# Editing a minibinder against a T9SS sorting domain protein

The target is a T9SS type A sorting domain-containing protein from Bacteroidota, possibly a single domain of it: MSDPTTVTQTGIKDDNVAASSVIDEEVSFEIAAYPNPVDGILNVSVRGIEEVDAALYIMDLSGKLISIQEMKTTAVTVDMSSYASGTYMIRYKDVQGRTGSLKITRK

The starting design is an 87-residue helical minibinder: DGFFFFYFFNGFSEDDFIEMVEFVKEDLDGLKDVYRDDPDNIDELFAEIRNNAKEIIEKVKNPEVKTAAKEFLEIHDKIYKELKAEQ

Predicted complex (target, then binder):
């Protein structure tokens, strides 16, 4: 359980990474996605959670739900190559009720 | 209930809705591009947004959510009218 020193907290200044921290006082977890902006494949990762069982909800700025994708590991890819250019909101929600949101720009 | 069924069934909260509206306010051109990506259907998109926003304004108790929904509707209405004028 060593601390990976590349966690989102030090990467808050990394402009190519969108990240969201959700605070549970005993455990802080981070959701990150890159590259942002993205032109094809978006990598989505979670740190601070050992067993990920979640869904990613992807919606456009109009509030239209575009896709729901399962996330069963700490890293998945989202194929955004068919997405129109624009801004999207990605919402992580796991079976324990932990949530986080990211803003992603599709070039 | 249209909005509550859609919103909670897909795992979004009142705070998530407010945050989404703030994202839209920060990127109005991005929202305009959503409409332009499907130009034959802008009437249907706006109608859906209007109906959902009005339901939120009427039924949700949280005044911050009501305010966000009013702003969301106003932004969409402005963009929709601009795009209809361009057709």

The site spans several target strands and a loop running from Asp60 to Leu65. It offers the hydrophobic side chains of Tyr57, Met59, Leu61 and Met89, the smaller Ser62, Gly63 and Thr87, and the positive charges of Arg91, Lys93 and Lys103.

Every structure and every verdict on binding here comes from computation rather than experiment. In each round, a script edits the incumbent, the best design so far.

## Helix 2 and the loop before it

Q: Round 1 makes Met20→Phe/Lys59→His. In binder helix 2, Met20 rests on target Met59, Gly63 and Met89, while the binder's Lys59, in helix 4, has no lasting target contact. How does the pair fare?

A: It outperforms the start in silico, and both edits carry forward. Phe20 lies against target Leu61, Ser62, Gly63 and Met89, and binder Phe23 also reaches Leu61. The salt bridge to target Lys103 passes from binder Glu26 to Asp27. Since His59 stays off the interface, better hydrophobic packing at position 20 is a plausible cause, but neither edit is tested alone.

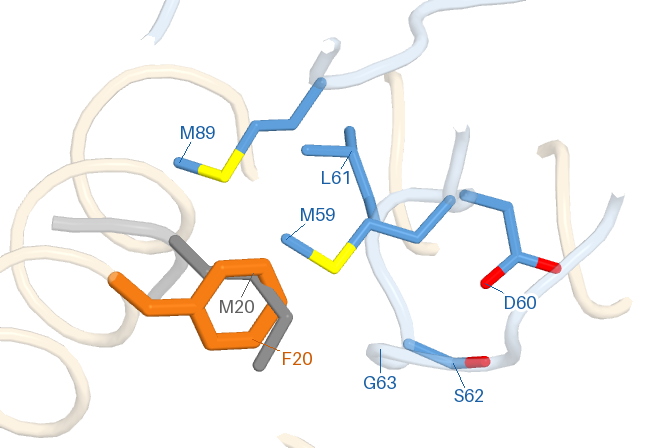
Met20→Phe, with the old side chain in gray, the new one in orange, and target residues including Leu61, Gly63 and Met89 in blue. These views use one predicted model apiece and draw its polar contacts as dashes; the discussion ignores those that don't recur across predictions.

Q: Binder Phe23, also in helix 2, touches target Leu61, Met89 and Lys103. What does Phe23→Asn do in round 2?

A: The result is about level, so the incumbent stays. Asn23 keeps only Met89, and the salt bridge to target Lys103 returns to binder Glu26. The contacts do not clearly explain why losing the ring costs so little.

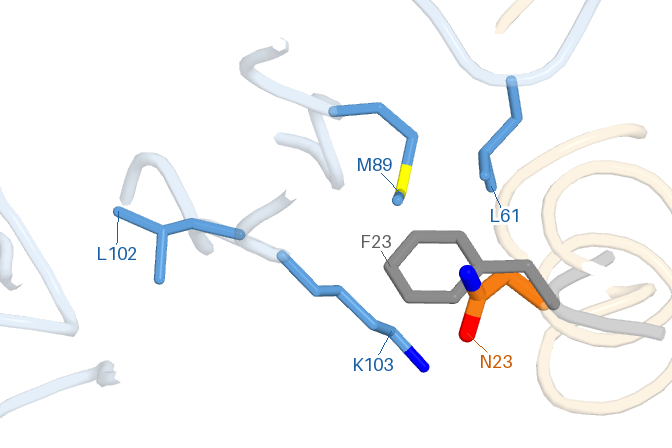
Phe23→Asn beside target Leu61, Met89 and Lys103.

Q: Round 3 tries Phe12→Asp in the binder loop before helix 2, where the ring leans on target Met59 and Arg91. What follows?

A: The variant roughly ties the incumbent and is not kept. Asp12 gives up both contacts and only grazes target Lys93. The ring may contribute little, or a negative charge near this basic patch may offset its loss.

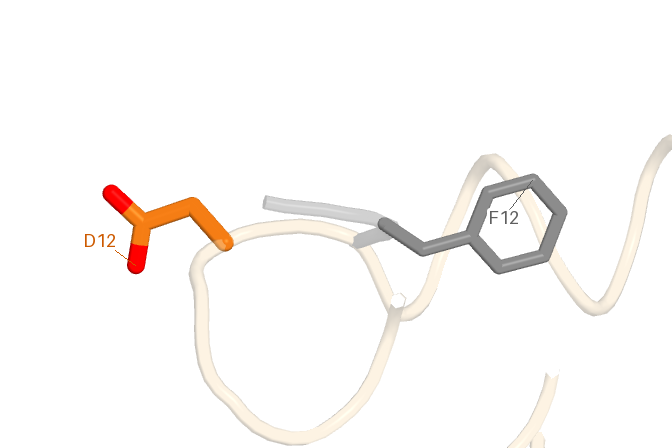
Phe12→Asp, with the old binder laid onto the new pose and no target residue near enough to draw.

Q: Binder Phe20 covers target Leu61, Ser62, Gly63 and Met89. How does Phe20→Gln do in round 4?

A: It underperforms in silico. The binder takes a different pose, with Gln20 touching target Met59 and hydrogen bonding to the Gly63 backbone. A polar amide is probably a poor substitute for a hydrophobic side chain on this greasy patch.

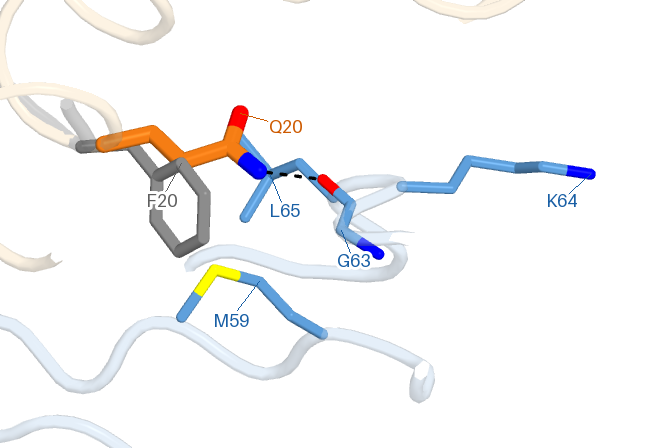
Phe20→Gln near target Met59, Gly63 and Lys64, with the old binder overlaid on the new pose.

## Helix 3 and the target loop

Q: Round 5 brings Leu31→Glu to binder helix 3, where the leucine sits against target Leu61 and Ser62. What is the effect?

A: In silico, the design underperforms the incumbent. Glu31 holds Leu61 but loses Ser62. Binder Phe20 also loses Ser62, and binder Asp27 slips off Leu61. A carboxylate prefers water to a leucine neighbour, which may loosen the fit around the target loop.

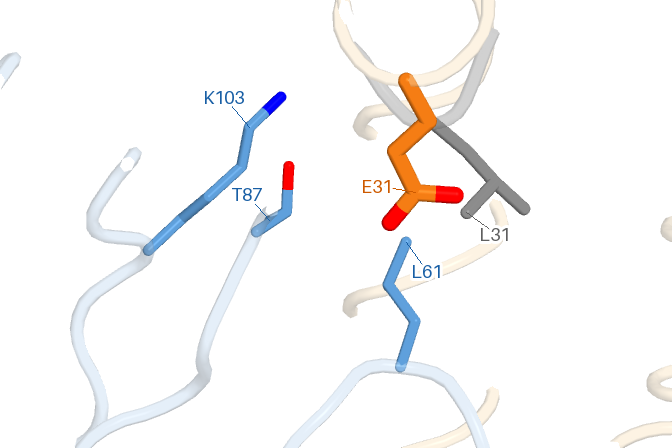
Leu31→Glu with target Leu61, Thr87 and Lys103, the old binder superposed on the new pose.

Q: Binder Val34 only brushes target Asp60, Leu61 and Ser62. What comes of Val34→Ala in round 6?

A: Alanine underperforms valine in silico. It makes no persistent target contact, so even the valine's light touch may be useful, or its bulk may support the binder's own fold.

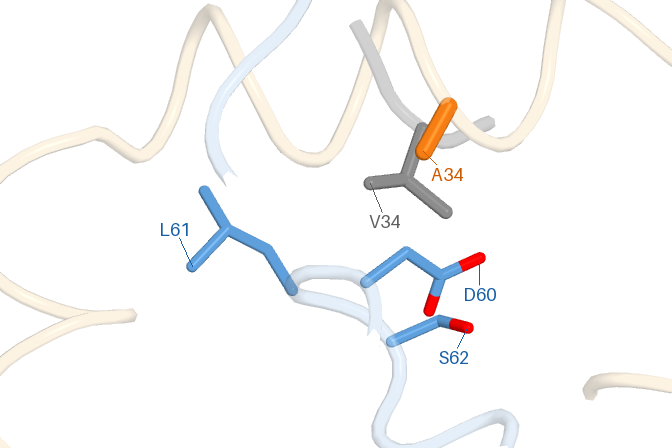
Val34→Ala opposite target Asp60, Leu61 and Ser62.

## The binder's N-terminus

Q: Round 7 makes Phe3→Tyr at a binder loop position with no regular hold on the target. How does it compare?

A: This edit outperforms the incumbent in silico and is carried forward. Tyr3 settles against target Gly63 and Lys64. The hydroxyl may suit a partly exposed rim and help the ring lie there, although no hydrogen bond to the target appears.

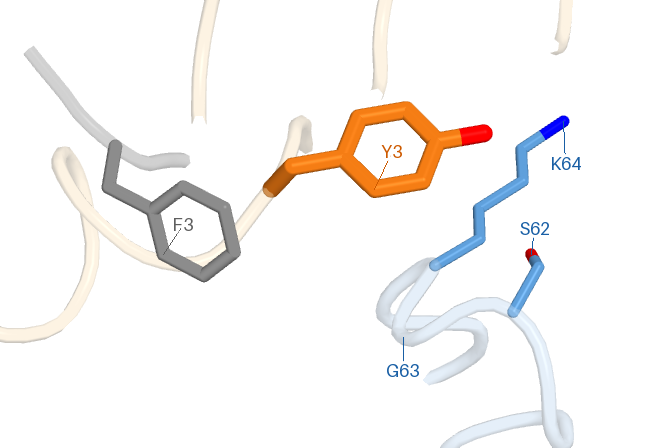
Phe3→Tyr near target Ser62, Gly63 and Lys64, with the old binder laid onto the new pose.

## Around the junction of helices 2 and 3

Q: Binder Gly30, early in helix 3, just skims target Leu61. What happens with Gly30→Glu in round 8?

A: The variant underperforms in silico by a wide margin. Glu30 gains a hydrogen bond to target Thr87, but binder Asn10 loses its backbone hydrogen bond to target Tyr57. One reading is that a side chain here crowds the interface and disturbs contacts further along.

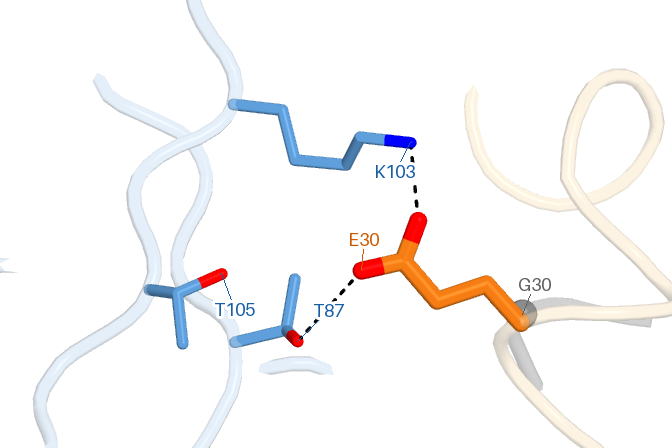
Gly30→Glu beside target Thr87, Lys103 and Thr105, with the old binder overlaid on the new pose.

Q: Round 9 tests Asp27→Asn in the binder loop between these helices. The aspartate touches target Leu61 and hydrogen bonds to Thr87. How does the amide fare?

A: It outperforms in silico, giving a new incumbent. Asn27 keeps Leu61 and now hydrogen bonds to target Lys103, while binder Phe23 gains contact with Thr87. A neutral amide is probably easier to tuck beside a leucine than a charged group is.

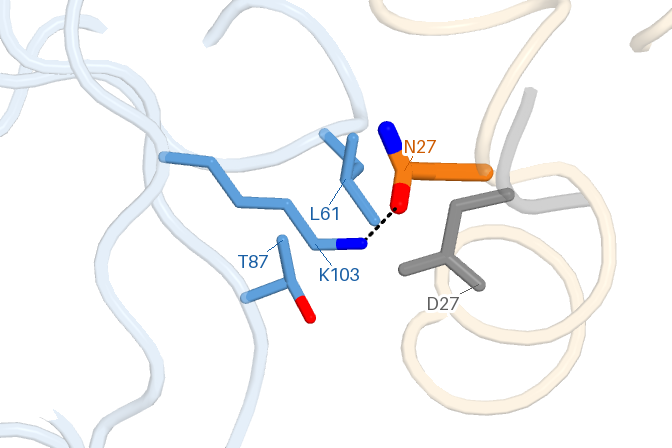
Asp27→Asn among target Leu61, Thr87 and Lys103.

Q: Binder Phe12 now rests on target Tyr57 and Met59, and Gly30 still skims Leu61. What does round 10's Phe12→Gln/Gly30→Ala do?

A: Together the edits heavily underperform in silico. Gln12 retains only Tyr57, and Ala30 grazes target Leu61 and Thr87. The binder also loses Asn10's backbone bond to Tyr57, Phe23's contact with Thr87 and Leu31's with Ser62. The echo of round 8 suggests crowding at position 30, though the two edits cannot be separated.

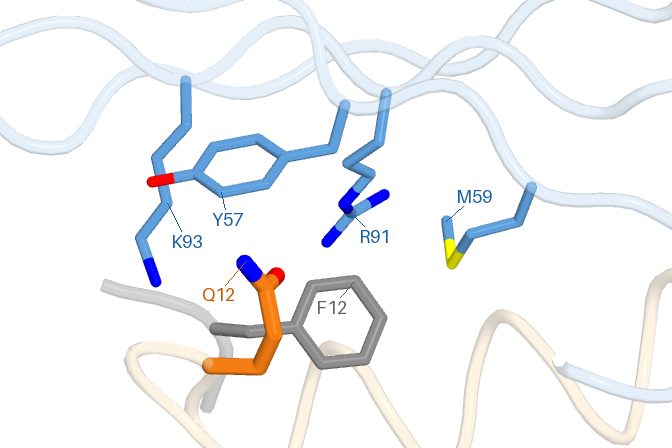
Phe12→Gln with target Tyr57, Met59, Arg91 and Lys93.

## Around target Ser62 and Gly63

Q: In binder helix 5, His76 leans on target Ser62. What is the result of His76→Ser in round 11?

A: Serine underperforms in silico. Ser76 no longer reaches the target, and although binder Val34, Leu45 and Ile49 move onto the target loop, Phe20 loses target Met59 and Asn27 loses Leu61. The histidine's bulk may help seat that loop.

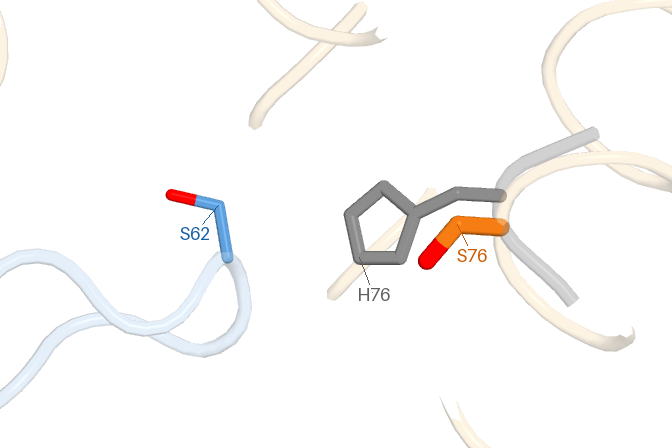
His76→Ser next to target Ser62.

Q: Round 12 combines Phe20→Leu/Ile49→Val. Binder Phe20 currently contacts target Met59, Leu61, Gly63 and Met89, while Ile49 in binder helix 4 lightly meets Ser62. Where does the pair land?

A: It comes out about even, and the incumbent stands. Leu20 keeps all of those partners but Leu61, Val49 still brushes Ser62, and binder Leu45 comes to rest on Ser62. Both edits could be neutral, or their effects could cancel.

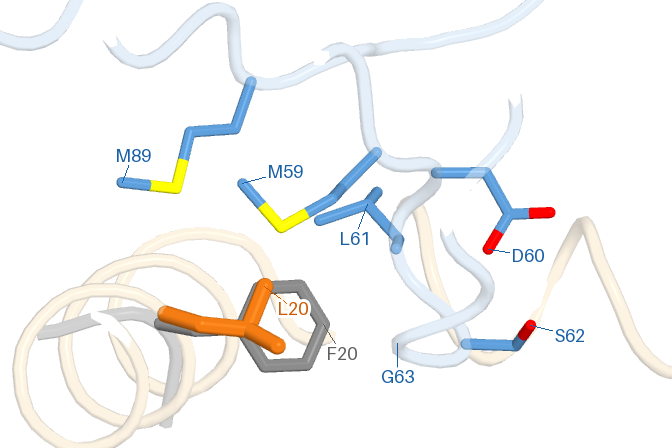
Phe20→Leu, one of the paired edits, against target Met59, Leu61, Gly63 and Met89.

Q: What about Phe20→Leu alone in round 13, starting from the same contacts?

A: It too roughly matches the incumbent, so Phe20 stays. Leu20 again covers target Met59, Gly63 and Met89, and binder Leu45 again reaches Ser62. Position 20 seems to need a hydrophobic side chain but not necessarily a ring, and Ile49→Val appears to matter little. The original methionine has the same partners as leucine, so contacts alone cannot tell those two apart.

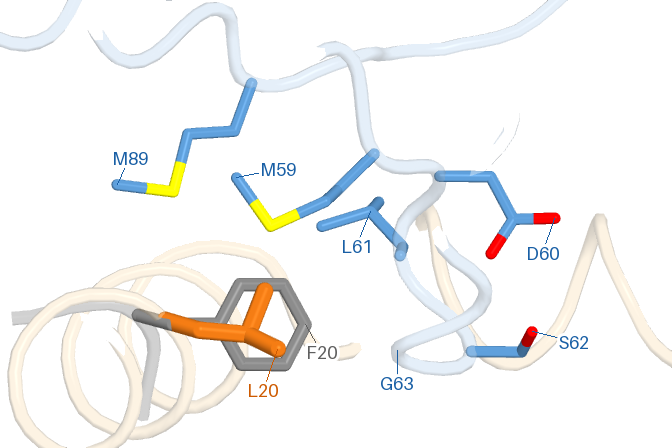
Phe20→Leu alone, facing target Met59, Leu61, Gly63 and Met89.

## Helix 2 across the target strands and Leu61

Q: Binder Phe23 now nestles among target Leu61, Thr87, Tyr88, Met89 and Lys103. How does Phe23→Glu do in round 14?

A: It underperforms sharply in silico. Glu23 touches only Met89 and forms no salt bridge with Lys103. Binder Asn10 and Asn27 lose their hydrogen bonds to Tyr57 and Lys103, with Asn27 turning to Thr87. Placing a charge on a largely nonpolar surface is the likely cost, since neutral asparagine is tolerated in round 2, albeit in an earlier incumbent.

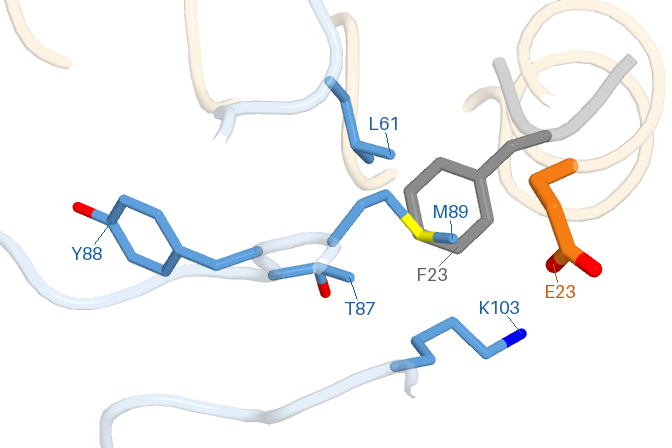
Phe23→Glu amid target Leu61, Thr87, Tyr88, Met89 and Lys103.

Q: Round 15 makes Glu19→Ala/Phe23→Tyr. Binder Glu19 lies along target Met89 and Arg91, and Phe23 has the partners just described. What is the verdict?

A: The pair underperforms the incumbent in silico, and the gap is large. Ala19 scarcely reaches Arg91. Tyr23 keeps target Leu61, Met89 and Lys103 and hydrogen bonds to the Tyr88 backbone, but loses Thr87. Either edit could be responsible.

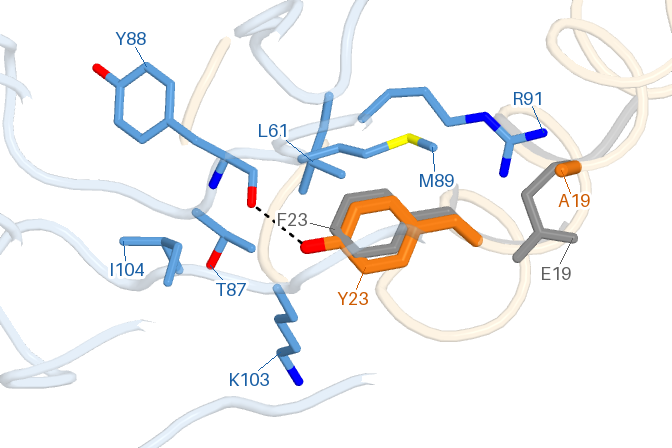
Glu19→Ala/Phe23→Tyr with target residues including Tyr88, Met89, Arg91 and Lys103.

Q: Round 16 applies Phe23→Tyr by itself, adding a hydroxyl to the same ring. How does that go?

A: On its own, tyrosine also greatly underperforms in silico. It touches target Leu61, Thr87 and Lys103 but leaves Tyr88 and Met89, and binder Asp16 loses its salt bridge to target Lys93. The hydroxyl probably forces the ring to shift, a problem the smaller asparagine would avoid. This edit could account for round 15, leaving the effect of Glu19→Ala unknown.

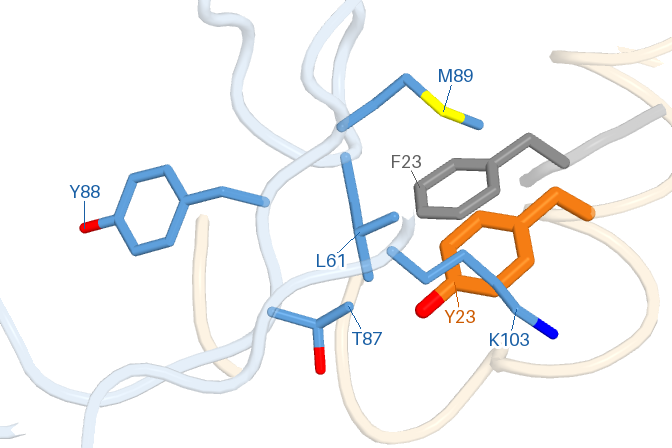
Phe23→Tyr beside target Leu61, Thr87, Tyr88, Met89 and Lys103.

Q: Round 17 tries Ser13→Asn/Val24→Ile. Ser13, in a binder loop, grazes target Lys93, and Val24 in helix 2 presses on target Leu61. What changes?

A: The design underperforms in silico and is set aside. Both new residues keep the old contacts, but binder Phe20 loses target Met59. The larger isoleucine might nudge that ring, though neither edit is isolated.

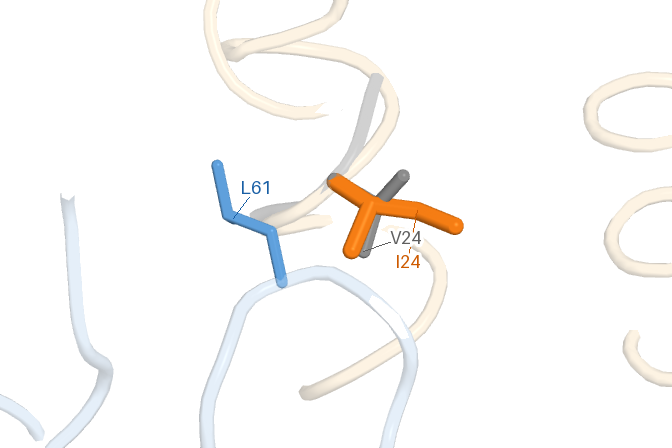
Val24→Ile against target Leu61.

## What this target wants from a binder

The best design is the incumbent from round 9, carrying Phe3→Tyr/Met20→Phe/Asp27→Asn/Lys59→His. It far outperforms the start in silico, and its interface is predicted with confidence.

Its sequence is: DGYFFFYFFNGFSEDDFIEFVEFVKENLDGLKDVYRDDPDNIDELFAEIRNNAKEIIEHVKNPEVKTAAKEFLEIHDKIYKELKAEQ

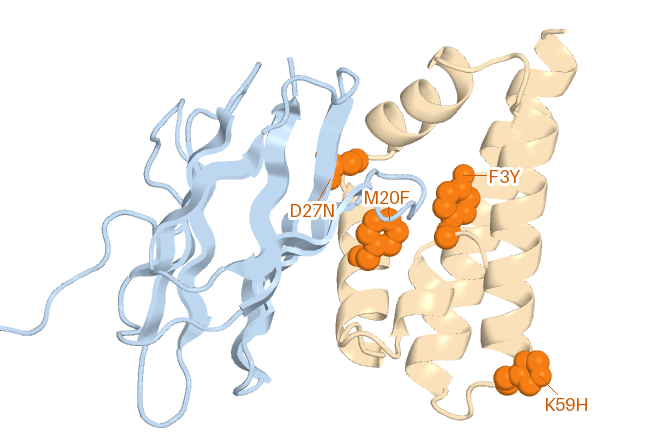
The whole final complex, with the target in pale blue, the binder in pale orange and the side chains that differ from the start as orange spheres.

The predictions favor a hydrophobic binder face over target Met59, Leu61 and Met89, with phenylalanine or leucine at position 20, phenylalanine at 23 and leucine at 31, alongside the retained Val24. Around the target loop, they favor the bulk of binder Val34 and His76, a tyrosine at 3, a neutral asparagine at 27 and glycine at 30. In the modelled complex, binder Asp16 pairs with target Arg91 and Lys93, and binder Asn10 makes a backbone bond to Tyr57 that is missing in several of the largest setbacks.

The predictions disfavor glutamate at binder positions 23, 30 and 31, despite the target's nearby positive charge, as well as glutamine at 20 and tyrosine at 23. Gln20, Glu30 and Tyr23 each gain a hydrogen bond in a design that underperforms, so predicted binding here seems to depend more on preserving the overall fit than on adding a polar contact.